Side-chain swaps in an antibody Fv directed at a BrnT family toxin

The target was a bacterial BrnT family toxin with the sequence: MNKLEFTWDSQKAESNIQKHGISFEEAKSAFIDDNARLIYDPDHSQDEDRFILLGISVYYRLLVVCHCYRENDAIIRIISARKANKLEHKQYQEFL

The starting Fv, numbered sequentially along each chain, was: VH: QVQLQQSGPRLVRPSQTLSLTCAISGDSVSKKYASWSWIRQSPSRGLEWLGRTFYNNEWYNDYAVSVKSRITVNPDTSRNQFTLQLNSVTPEDTALYYCARREFDFKVGDDEPFEYWGQGTLVTVSS VL: QSALTQPASVSGSPGQSITISCTGTSSNLGDYSFVNWYQQHPDKAPKVLLYEDDKRPSGVSSRFSGSKSGNTASLTISGLQAEDQADYHCSSEDDYDLAVFGGGTKLTVL

All structures and binding outcomes described here were computational predictions, and none was measured experimentally.

The first variant swapped VH Phe104, which rested against target Ile56 and Tyr60, to Glu. Following this swap, the Fv was predicted to bind far more weakly, and the starting design remained the template, meaning the best design so far. No reliable pose emerged, but a carboxylate was presumably ill suited to this hydrophobic patch.

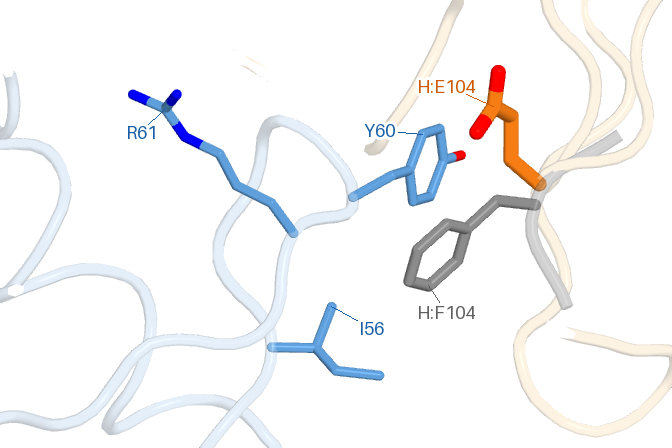
VH Phe104 to Glu beside target Ile56, Tyr60 and Arg61, with the old side chain in gray, the new one in orange and target residues in blue. Dashes in these pictures mark polar contacts in a single prediction; some don't hold up in repeat predictions, and the text doesn't count them.

The next variant paired VH Lys107 to Arg with VL Asp95 to Asn. The lysine lay against target Leu96, and the aspartate grazed target Lys83. The pair was expected to leave the Fv binding much less tightly and was dropped. The complex could not be modelled with confidence, so neither conservative swap could be singled out.

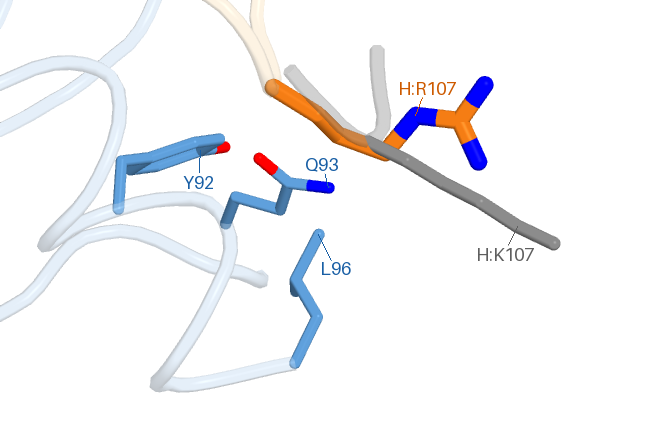
VH Lys107 to Arg, overlaid on the template's pose, with target Tyr92, Gln93 and Leu96.

VH Phe106 to Lys and VH Asp111 to Trp were made together in CDR-H3. The phenylalanine brushed target Ile56, Tyr92 and Leu96, while the aspartate had no stable partner on the target. Predicted affinity improved, and this variant became the template. Lys106 stayed lightly in touch with target Ile56 and Tyr92, and Trp111 lay against target Tyr60 and hydrogen-bonded to its backbone, although VH Arg52 and Asp62 lost contacts with target Tyr59. The indole, offering both a broad face and a hydrogen-bond donor, plausibly helped, but its contribution was not isolated.

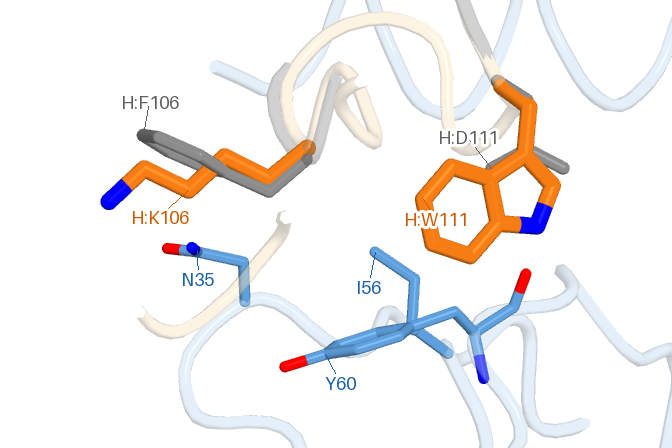
VH Phe106 to Lys and VH Asp111 to Trp, with target Asn35, Ile56 and Tyr60.

In CDR-H2, VH Asn56 to Arg replaced a residue that hydrogen-bonded to the backbone of target Val58 and leaned on target Tyr60. After the swap, modelled binding was weaker, and the template was kept. The arginine touched both residues but bonded to the backbone of target Ser57 instead, while VH Trp111 lost its hydrogen bond. The longer side chain may have disturbed a geometry that suited the short amide.

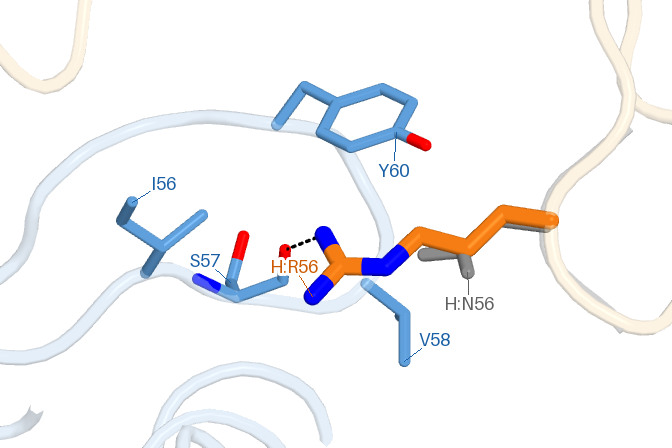
VH Asn56 to Arg, with target Ile56, Ser57, Val58 and Tyr60.

VH Tyr60 to Phe was combined with VH Phe104 to Trp. The tyrosine had contacted target Val58 and Tyr59, and the phenylalanine target Ile56 and Tyr60. These swaps were predicted to leave the Fv binding far less tightly and were discarded. Both new rings kept those contacts, but Trp104 formed a hydrogen bond to the backbone of target Tyr60 as VH Trp111 lost its own. The two indoles may have competed, though the missing hydroxyl could also have mattered.

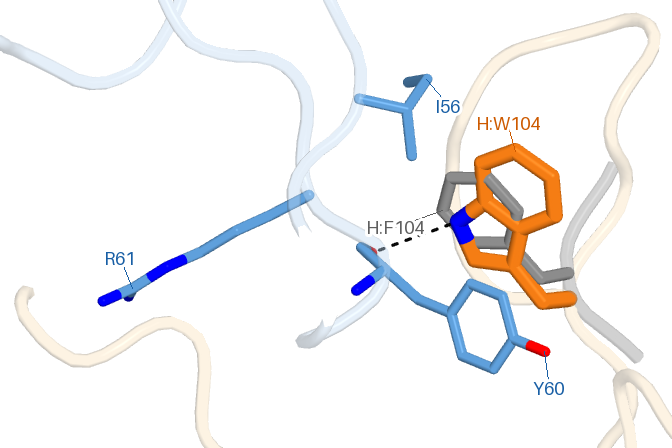
VH Phe104 to Trp, with target Ile56, Tyr60 and Arg61.

VH Lys32 to Arg altered a CDR-H1 residue that only skimmed target Tyr60. Computed affinity was about that of the template, which was retained. The arginine made the same glancing contact, suggesting that either cation served at this peripheral site.

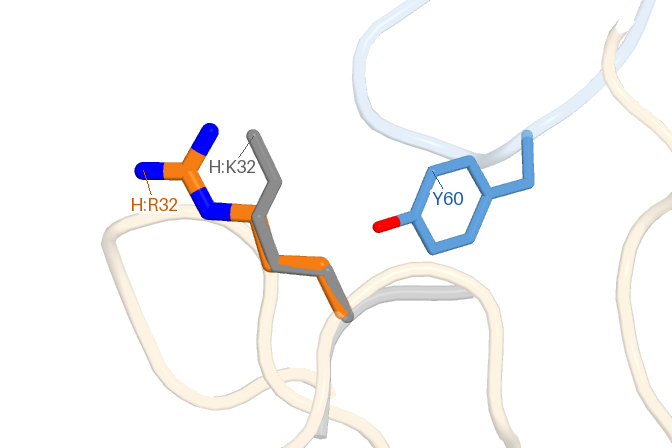
VH Lys32 to Arg, with target Tyr60.

Another variant joined the reversal of VH Lys106 to Phe with VL Asp31 to Gly. The lysine grazed target Ile56 and Tyr92, and the aspartate shared a backbone-to-backbone hydrogen bond with target Lys86. Following these swaps, predicted binding was weaker, and neither was kept. Phe106 settled against target Ile56, but Gly31 made no lasting contact. Glycine's flexibility may have loosened CDR-L1, although either swap could have been responsible.

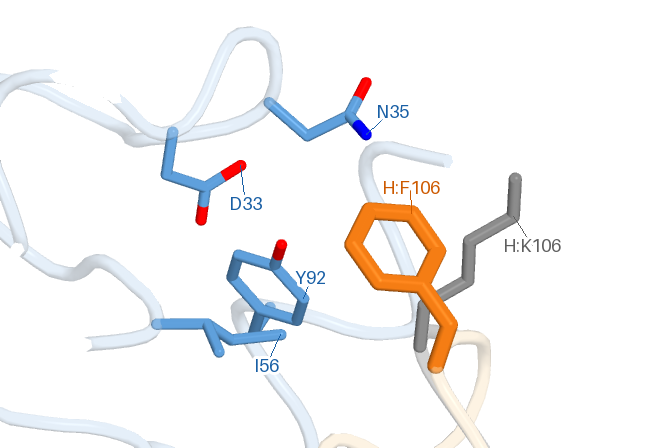
VH Lys106 to Phe, with target Asp33, Asn35, Ile56 and Tyr92.

VH Ala34 to Val changed a CDR-H1 residue with no persistent target contact. The swap was expected to leave the Fv binding more tightly, and it entered the template. The valine did not engage the target either, so contacts did not explain the gain. Its extra bulk may have steadied the loop carrying VH Tyr33, a partner of target Tyr60.

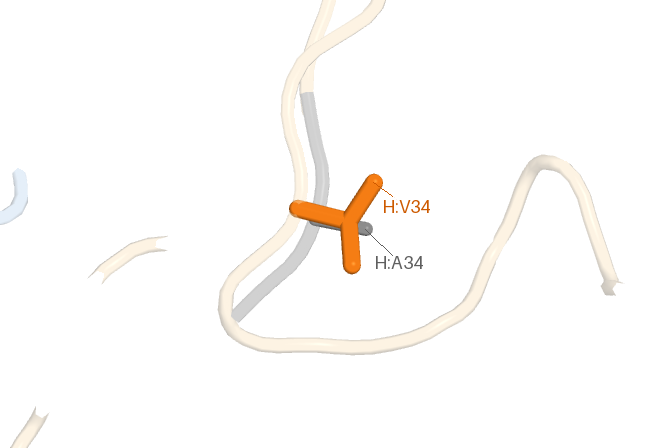
VH Ala34 to Val, with no target residue near enough to be drawn.

VL Phe34 to Glu replaced a ring lying against target Lys86. Predicted affinity showed no real departure from the template, and the phenylalanine stayed. The glutamate also rested on the lysine, without forming a salt bridge, and VH Tyr60 gained contact with target Val58. An opposite charge nearby was apparently not enough to help.

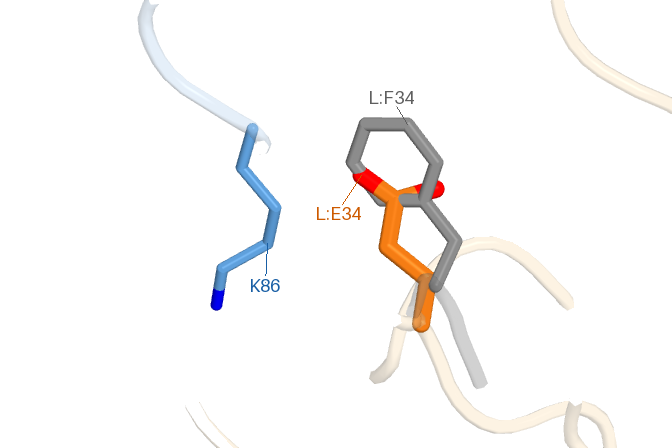
VL Phe34 to Glu, with target Lys86.

VH Phe54 to Val shortened a CDR-H2 side chain that spanned target Tyr59 and Tyr60. With this swap, the Fv was modelled to bind more weakly, so the template stood. The valine reached only target Tyr60, suggesting that a broad ring was needed to cover both tyrosines.

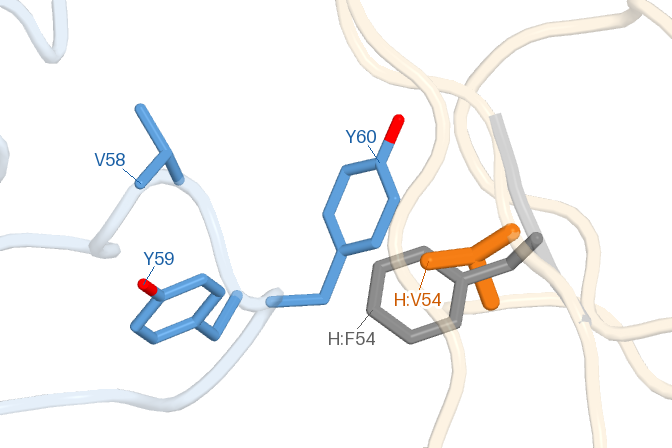
VH Phe54 to Val, with target Val58, Tyr59 and Tyr60.

VH Gly109 to Tyr came with VL Gly30 to Tyr. The VH glycine faintly touched target Ile56, Leu62, His89 and Tyr92, whereas the VL glycine had no regular contact. The pair was predicted to leave binding less tight and was set aside. VL Tyr30 remained unengaged. VH Tyr109 hydrogen-bonded to target Asn35, made a backbone hydrogen bond with His89 and pressed on Ile56, Tyr92 and Leu96. Contacts also grew around CDR-H2, but VH Tyr55 and Val108 lost backbone hydrogen bonds, and VH Phe104 parted from target Ile56. The bulk at VH 109 may have displaced better interactions than it added, though it was not tested alone.

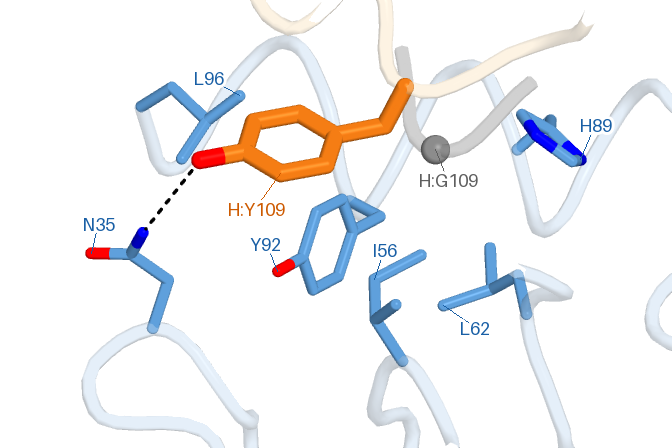
VH Gly109 to Tyr, with target Asn35, Ile56, Leu62, His89, Tyr92 and Leu96.

VH Lys106 to Leu revisited the residue that skirted target Ile56 and Tyr92. Computed affinity declined, and the lysine was retained. The leucine merely brushed those residues and target Leu96, so contacts offered little explanation. Together with the phenylalanine variants, this suggested a partly exposed position better served by a charged side chain than a hydrophobic one.

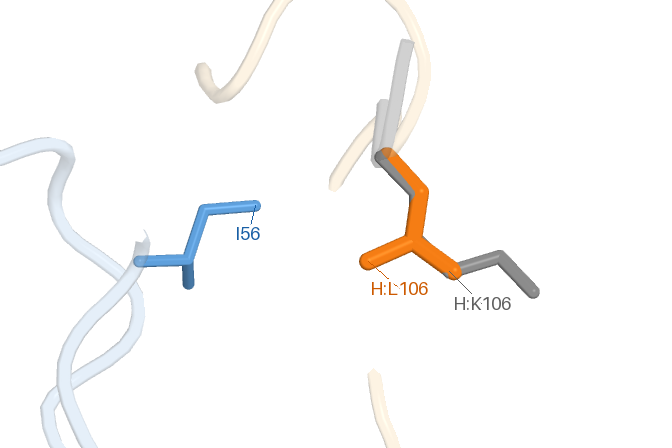
VH Lys106 to Leu, with target Ile56.

VH Val108 to Gln changed a residue linked to target His89 by a backbone hydrogen bond. Following the swap, the Fv was predicted to bind about as strongly as before, and the template was unchanged. The bond persisted, and VH Tyr60 gained contact with target Val58. A main-chain interaction presumably depended little on the side chain.

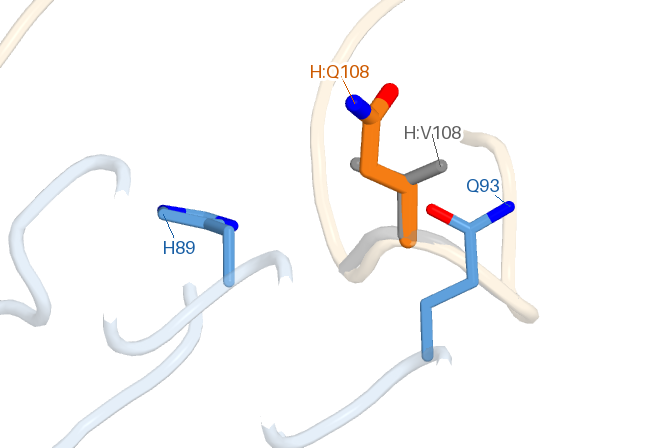
VH Val108 to Gln, with target His89 and Gln93.

VH Asp110 to Ile replaced an acid that sat against target His89. This swap was expected to leave the Fv binding more tightly, and it was carried forward. The isoleucine kept that contact, while VL Tyr32 and Asp95 gained backbone hydrogen bonds with target Lys83 and Arg61, respectively. VL Lys68 also no longer lay close to the like charge of target Lys86. A nonpolar side chain probably cost less to bury against the histidine and may have let VL seat better.

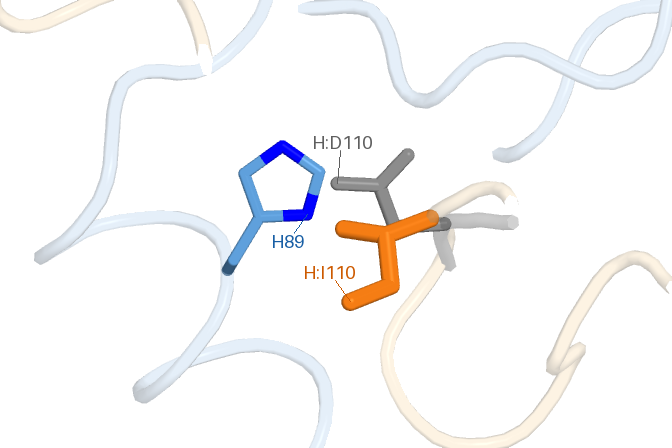
VH Asp110 to Ile, with target His89.

VH Asn56 to Phe removed the amide that bonded to the backbone of target Val58 and touched target Tyr60. Predicted affinity fell sharply, and the swap was rejected. The ring contacted both residues but could not donate a hydrogen bond, and VH Gly109 lost its backbone bond with target His89. As with arginine, added contact seemingly failed to replace the bond to Val58.

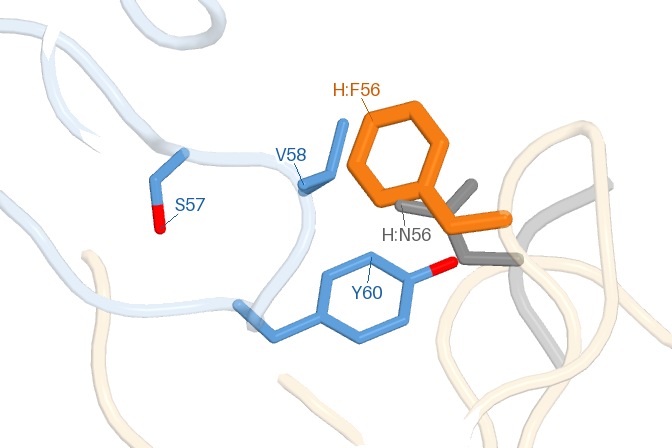
VH Asn56 to Phe, with target Ser57, Val58 and Tyr60.

The best design overall carried Ala34 to Val, Phe106 to Lys, Asp110 to Ile and Asp111 to Trp, all in VH. Its interface was modelled confidently, and it was predicted to bind far more strongly than the start.

Its sequence was: VH: QVQLQQSGPRLVRPSQTLSLTCAISGDSVSKKYVSWSWIRQSPSRGLEWLGRTFYNNEWYNDYAVSVKSRITVNPDTSRNQFTLQLNSVTPEDTALYYCARREFDKKVGIWEPFEYWGQGTLVTVSS VL: QSALTQPASVSGSPGQSITISCTGTSSNLGDYSFVNWYQQHPDKAPKVLLYEDDKRPSGVSSRFSGSKSGNTASLTISGLQAEDQADYHCSSEDDYDLAVFGGGTKLTVL

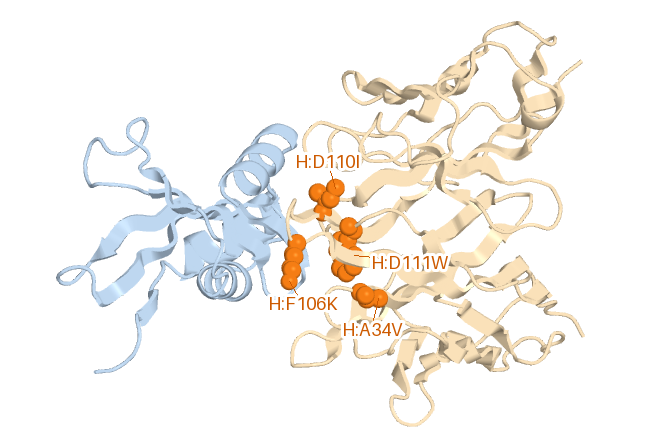
The whole final complex, with the target in pale blue, the Fv in pale orange and side chains differing from the start as orange spheres.

Taken together, the predictions favored an aromatic cluster around target Ile56, Tyr59 and Tyr60, supplied by VH Tyr33, Phe54, Phe104 and Trp111, with the short amide of VH Asn56 bonding to the target backbone. At target His89, they favored backbone bonds from VH 108 and 109 beside a nonpolar VH Ile110. Lysine was preferred at VH 106, and valine over alanine at VH 34. VL met the target's basic residues, with VL Asp53 and Asp97 forming salt bridges to target Lys86 and Lys83, although neither acid was varied. VH 32, VH 108 and VL 34 tolerated the swaps tried. The predictions argued against an acid at VH 104, a small side chain at VH 54, large ones at VH 56 and hydrophobic ones at VH 106, and, less certainly because those swaps came in pairs, against added bulk at VH 104 or 109.